# Fitting a helical minibinder to an AbiEii/AbiGii family toxin

The site on this bacterial AbiEii/AbiGii family nucleotidyl transferase posed a mixed chemical problem. Nonpolar side chains lay among charged residues and exposed backbone, so a binder had to cover greasy surface without stranding polar groups away from water.

Target sequence: MAAPEFDPERLLAALADGGVQCVLIGGMAAIVHGDVGVTLDLDIAPAFDDDNLERLAAVLRGLQARIRVEGEPEGLPFDCSAEFLRNLGPQGILNLTTSCGDLDLTFTPSGTGGYEDLRRDAMTLPSGGATMLVASLPDVIRSKEAAGRDKDRVALPRLRALLERLRTRPR

Starting binder, 84 residues: MRRRRRRRRRRRRRRRRRLRRLLRDLQERYQEKSAPFWDRIDEDQDDGGRNEEIREELLKFILEFLREQQELARMADEDDDDDQ

Predicted structure:
């Protein structure tokens, strides 16, 4: 009955402890840059190489990940394996519910070249003894511009204003 | 019967307005708390420890902000359950 509570600290820790190479994107990435929007899930762009897909699959199994679909509050079981993730392809998207809340995997966010592209300008965010990569604010904005969903269009003016403020800070 | 439905609709509208106000207040408090940390980050001077410490503190404020957003979302869900 009760949906798992979103616990971004535990999600981030699980990914870091498992050595998953990914870039934090979406609403959480915007908040790390100073946005104040609402986000109730975690979005990542993971690297698509075989070794990283094995590490990601192991973390997802430990998080009891299930496919998130409308009408199924506990999610649907799936073959949580590197092979399954590889078969989604480098343009794949996987929306999950986990024991720590919702987690969305997007290997190639709209308007980007995926992990290798996003990491070039990514910021590092220390979390305990590990670091997370966070997409740059320009890349968050470009991805939302390319995706063009209604929620992206609502957020974009605020994010563009935030970027302008960061660029014009005294220094 | 009709009066009870009308009173429920008015209660829901008042709670939605209250929840929006609470979200704005949360956002303003978060911006005020986090602004000094953004101002302290010196991107020109990377001496290996100061910016990382500031970012770790900033993450704590971010995680608290996300927890409070979840509490407001939970309050909205409880209001929907009471409409039956």
């Amino acid at each position: 009955m009760a949906a798992p509570e979103f616990d971004p600290e535990r999600l981030l820790a699980a990914l870091a402890d498992g050595g998953v190479q990914c870039v934090l994107i979406g609403g959480m990435a915007a908040i790390v840059h100073g946005d104040v929007g609402v986000t109730l899930d975690l979005d990542i762009a993971p690297a698509f190489d075989d070794d990283n897909l094995e590490r990601l699959a192991a973390v997802l199994r430990g998080l009891q990940a299930r496919i998130r679909v409308e009408g199924e509050p506990e999610g649907l079981p799936f073959d949580c394996s590197a092979e399954f993730l590889r078969n989604l392809g480098p343009q794949g998207i996987l929306n999950l519910t986990t024991s720590c809340g919702d987690l969305d995997l997007t290997f190639t966010p709209s308007g980007t070249g995926g992990y290798e592209d996003l990491r070039r300008d990514a910021m590092t965010l220390p979390s305990g003894g590990a670091t997370m990569l966070v997409a740059s604010l320009p890349d968050v904005i470009r991805s939302k511009e390319a995706a063009g969903r209604d929620k992206d269009r609502v957020a974009l003016p605020r994010l563009r204003a935030l970027l302008e403020r960061l660029r014009t800070r005294p220094r | 019967m009709r009066r009870r439905r009308r009173r429920r609709r008015r209660r829901r509208r008042r709670r939605r307005r209250r929840l929006r106000r609470l979200l704005r207040d949360l956002q303003e408090r978060y911006q005020e708390k986090s602004a000094p940390f953004w101002d302290r980050i010196d991107e020109d001077q990377d001496d290996g420890g100061r910016n990382e410490e500031i970012r770790e503190e900033l993450l704590k404020f971010i995680l608290e902000f996300l927890r409070e957003q979840q509490e407001l979302a939970r309050m909205a869900d409880e209001d929907d359950d009471d409409d039956q």

All structures and outcomes here were computed predictions of the interface, not measurements. Each variant was made from the best design so far, called the parent, and compared with it.

## The target's strand and neighbouring helices

The first variant changed aspartate 39 to serine, glutamate 56 to asparagine and leucine 66 to histidine. Binding was expected to fall far below the parent's. Binder Leu66 had rested against target Pro8 and Met28, and binder Glu56 against target Pro126, while binder Asp39 grazed target Arg169. The variant could not be placed reliably. A polar ring in a nonpolar patch was one plausible cause.

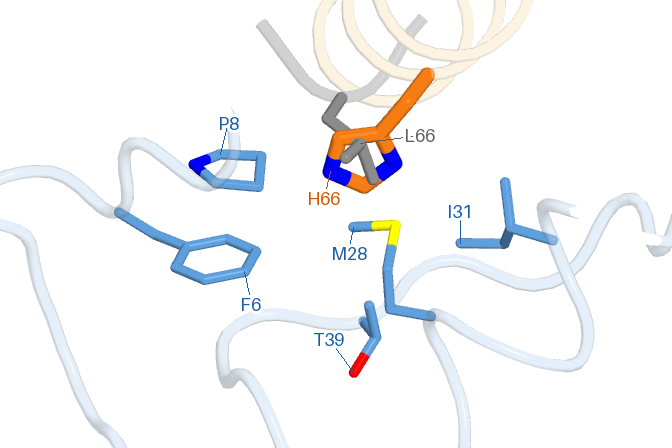
Leucine 66 to histidine near target Pro8, Met28 and Ile31, with the old side chain gray, the new one orange and target residues blue. Dashes in these pictures mark polar contacts in a single prediction; the text follows the consensus of the predictions, so the two can differ.

With arginine 55 to tyrosine, leucine 59 to glutamate and alanine 73 to glutamate, the modelled association deteriorated sharply. The original residues had met target Pro126, Ser127 and, faintly, Leu40, respectively. No dependable complex emerged, perhaps because a charge at binder position 59 was costly to bury.

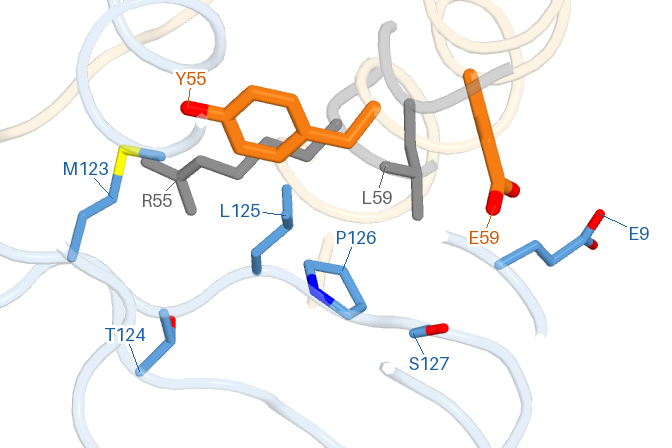
Leucine 59 to glutamate and arginine 55 to tyrosine, laid onto the parent's pose near target Glu9 and Met123 to Ser127.

Changing aspartate 39 to glycine and glutamate 52 to glutamine lowered predicted affinity. Binder Gln52 only brushed target Pro126, where glutamate had packed, and binder Gly39 still grazed target Arg169. Binder Leu59 lost target Ser127, although binder Tyr30 and Arg55 gained hydrogen bonds. Looser packing, or glycine's tendency to weaken helices, may have outweighed those gains.

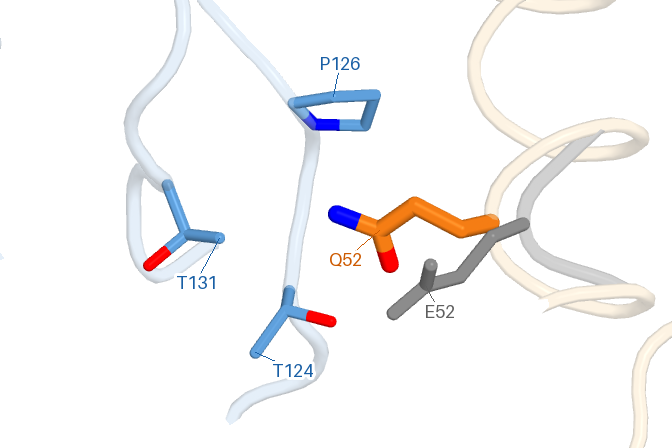
Glutamate 52 to glutamine beside target Thr124, Pro126 and Thr131.

After glutamate 52 to aspartate, glutamate 56 to arginine and leucine 63 to methionine, binding was expected to stay about level, and the parent was kept. Binder positions 52 and 56 both let go of target Pro126, suggesting that those contacts were dispensable. Binder Met63 covered target Pro8 and Glu9 as leucine had.

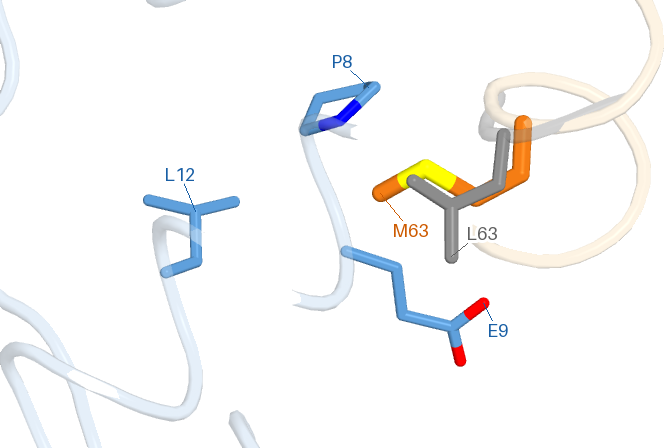
Leucine 63 to methionine beside target Pro8, Glu9 and Leu12.

## The target's loops and central nonpolar patch

With glutamine 27 to tyrosine and glutamine 70 to methionine, the predicted association became far weaker. The glutamines had hydrogen-bonded to the backbone of target Val36 and Phe6, respectively. The variant had no trustworthy placement, possibly reflecting the loss of those amides.

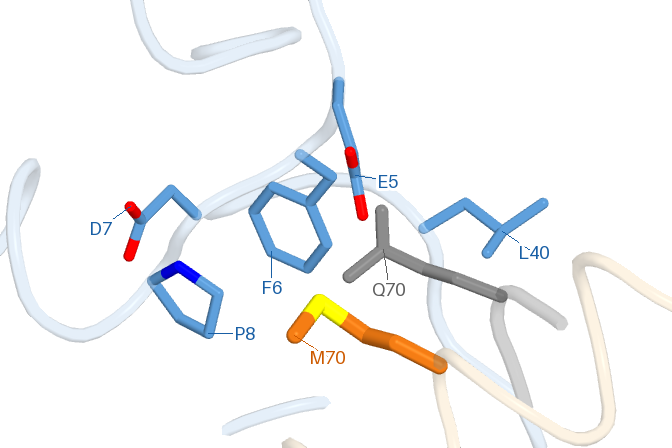
Glutamine 70 to methionine near target Glu5, Phe6 and Leu40.

Editing tyrosine 30 to methionine and glutamine 69 to valine greatly reduced computed affinity. Binder Tyr30 had leaned on target Val36, and binder Gln69 had hydrogen-bonded to the backbone of target Gly37 and Thr39. The new arrangement was uncertain, but valine's side chain cannot make such bonds and suits helices poorly, so either property could have contributed.

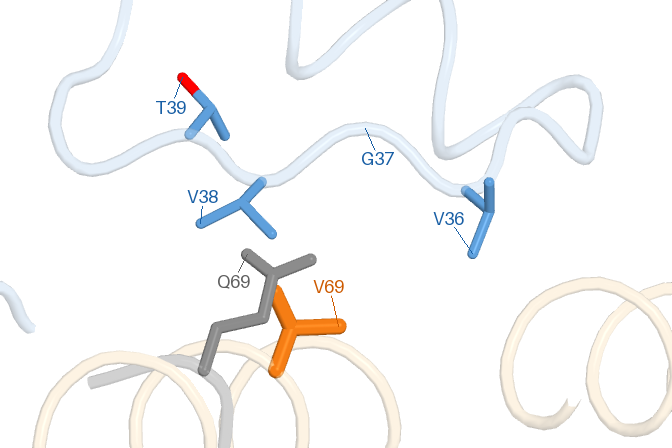
Glutamine 69 to valine beside the target loop from Val36 to Thr39.

Once isoleucine 62 to tyrosine and glutamine 70 to tyrosine were introduced, binding was expected to drop steeply. Binder Ile62 had nestled among target Met28, Ile31 and Val32, where tyrosine may have been too bulky. The amide that bonded to target Phe6 was also gone, and no convincing complex was found.

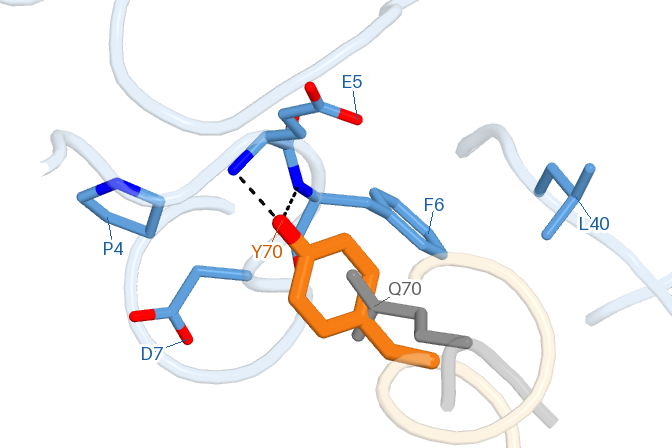
Glutamine 70 to tyrosine near target Glu5, Phe6 and Leu40.

With arginine 55 to leucine and leucine 66 to glutamine, the modelled association worsened greatly. The parent's contacts with target Pro126, Pro8 and Met28 gave way to an unresolved fit. As with histidine earlier, a polar group at binder position 66 seemed a likely liability, though neither edit was tested alone.

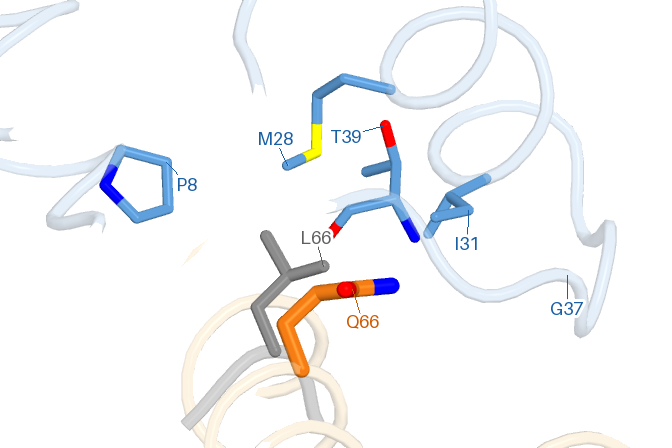
Leucine 66 to glutamine among target Pro8, Met28 and Ile31.

## Where the two binder helices cross the site

Changing tryptophan 38 to histidine, leucine 59 to tyrosine and leucine 63 to methionine increased predicted affinity, and this variant became the parent. Binder Trp38 had lain over target Val32 to Gly34, whereas histidine hydrogen-bonded to the backbone of target Val32 and touched target Met123. Binder Tyr59 extended leucine's contact with target Ser127 to target Glu9, Leu125 and Met132. Binder Tyr30 also shifted from target Val36 to bond with the backbone of target Ile31.

Binder Met63 kept leucine's partners and had appeared in a level variant, so the gain probably came from the histidine, the tyrosine or both.

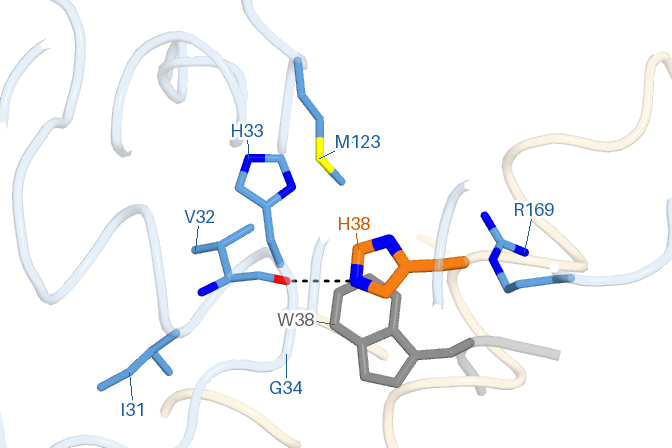
Tryptophan 38 to histidine near target Val32, His33, Met123 and Arg169.

After leucine 66 to phenylalanine and glutamine 70 to methionine, binding was expected to decrease relative to this new parent. Binder Phe66 kept target Met28 but traded target Ile31 for Phe6 and Pro8. Binder Met70 settled on target Leu40, which glutamine had only skimmed. The added contacts did not explain the decline, though the rigid ring may have fitted less well.

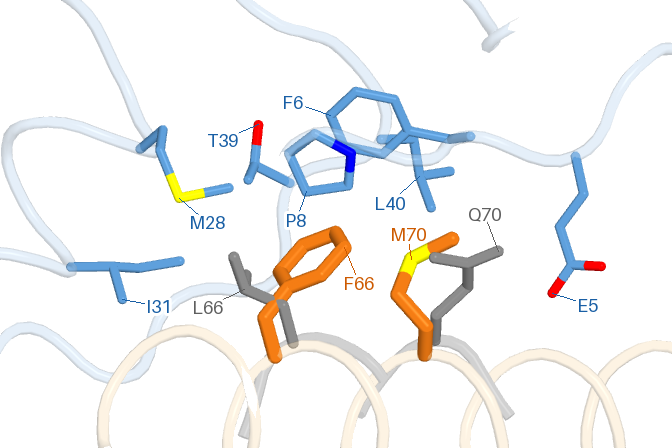
Leucine 66 to phenylalanine and glutamine 70 to methionine near target Phe6, Pro8, Met28, Ile31 and Leu40.

With glutamine 31 to glutamate, histidine 38 to glutamate and phenylalanine 65 to tryptophan, the computed association deteriorated severely. Binder Gln31 and His38 had bonded to the backbone of target Gly34 and Val32, and binder Phe65 had covered target Ile31 and Val36. No reliable geometry remained. Charged glutamate cannot donate a hydrogen bond to a backbone carbonyl, which may have mattered, as may tryptophan's bulk.

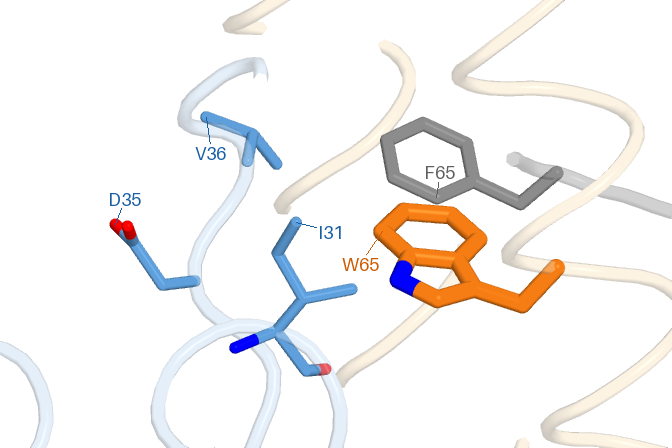
Phenylalanine 65 to tryptophan beside target Ile31, Asp35 and Val36.

Editing arginine 8 to threonine, leucine 58 to isoleucine and glutamine 70 to serine cut predicted affinity sharply. Binder position 8 made no lasting contact either way, and position 70 stayed marginal. Binder Ile58 scarcely reached target Leu125, where leucine had packed. Binder Tyr59 lost target Glu9 and Met132, and binder His38 left target Met123 while gaining target His33 and Leu166. A loosened hold on the strand was a possible explanation.

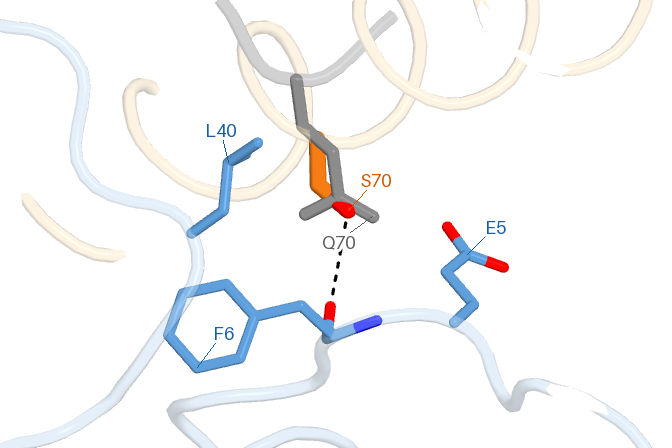
Glutamine 70 to serine near target Glu5, Phe6 and Leu40.

## The margins of the interface

Once glutamine 27 to phenylalanine, glutamate 52 to lysine and leucine 58 to proline were combined, binding was expected to fall heavily. Binder Glu52 had lacked a steady partner, but binder Gln27 had bonded to the backbone of target Val36 and binder Leu58 had met target Leu125. The complex could not be modelled with confidence. Phenylalanine offered no equivalent bond, and proline probably disrupted the second helix.

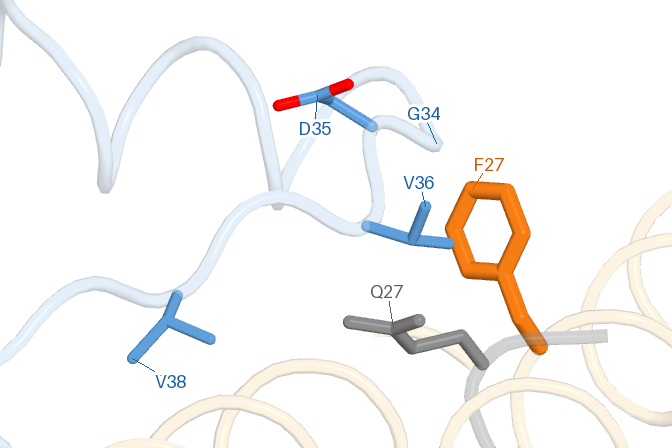
Glutamine 27 to phenylalanine, laid onto the parent's pose near target Gly34, Asp35, Val36 and Val38.

With alanine 35 to leucine and arginine 55 to lysine, the predicted association improved, and both edits were carried forward. Binder Leu35 reached target Leu162 and Leu166, whereas alanine had made no stable contact. Binder Lys55 retained arginine's bond to the backbone of target Thr124 and its contact with target Pro126, adding a bond to that threonine's side chain and packing against target Thr124 and Leu125. Binder Gln31 gained a bond to target Arg165. Extra nonpolar burial and a closer fit to the strand could each have helped.

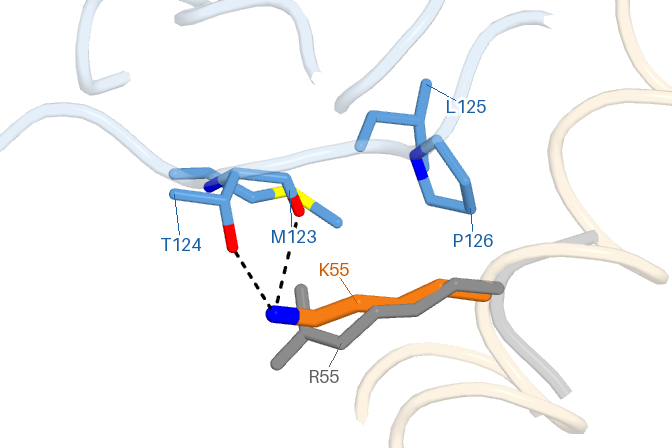
Arginine 55 to lysine along target Met123, Thr124, Leu125 and Pro126.

Changing isoleucine 62 to valine and glutamine 70 to threonine left computed affinity essentially unaltered, so the parent stayed. Binder Val62 still met target Val32, while binder position 70 exchanged target Phe6 for Leu40. The smaller side chains seemed tolerable together.

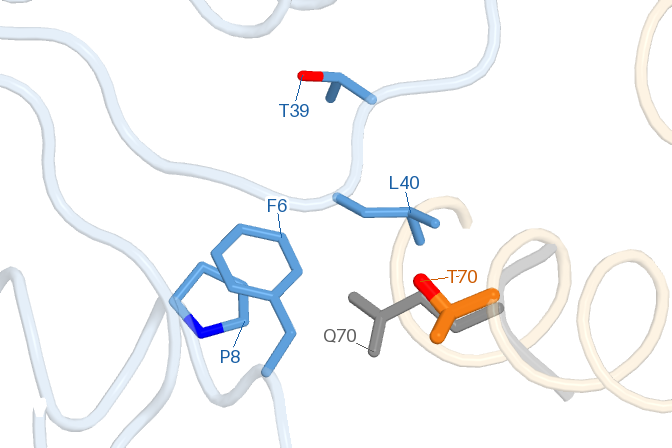
Glutamine 70 to threonine near target Phe6, Pro8, Thr39 and Leu40.

## The whole interface

The best design carried alanine 35 to leucine, tryptophan 38 to histidine, arginine 55 to lysine, leucine 59 to tyrosine and leucine 63 to methionine. It was predicted to bind far better than the start, with a confidently modelled interface.

Final sequence: MRRRRRRRRRRRRRRRRRLRRLLRDLQERYQEKSLPFHDRIDEDQDDGGRNEEIKEELYKFIMEFLREQQELARMADEDDDDDQ

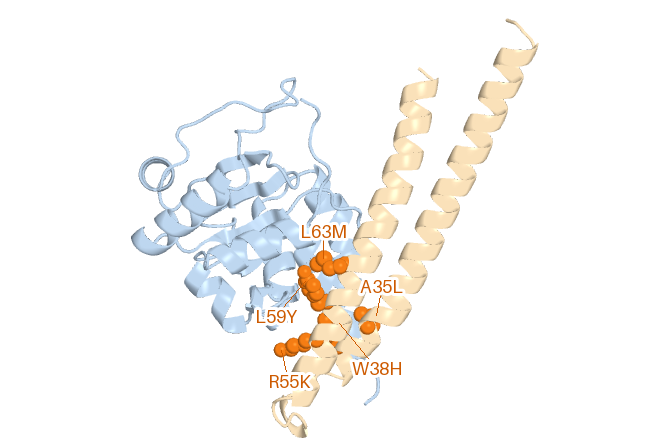
The final complex, with the target pale blue, the binder pale orange and side chains that differ from the start as orange spheres.

The predictions favored a binder with a nonpolar centre, in which Ile62, Phe65 and Leu66 covered target Met28, Ile31, Val32 and Val36. Around it they favored side chains able to hydrogen-bond to target backbone: binder Gln27, Tyr30, Gln31, His38 and Gln69. The best models also placed binder Lys55 and the broad ring of Tyr59 along the target strand, and binder Leu35 against target Leu162 and Leu166.

They disfavored variants with polar or aromatic residues at binder position 66, larger rings at 62 or 65, acids at 31, 38 or 59, or replacements for the binder's Gln27, Leu58 or Gln69. Because every edit came with others, these preferences were firmer for the combinations than for any single position.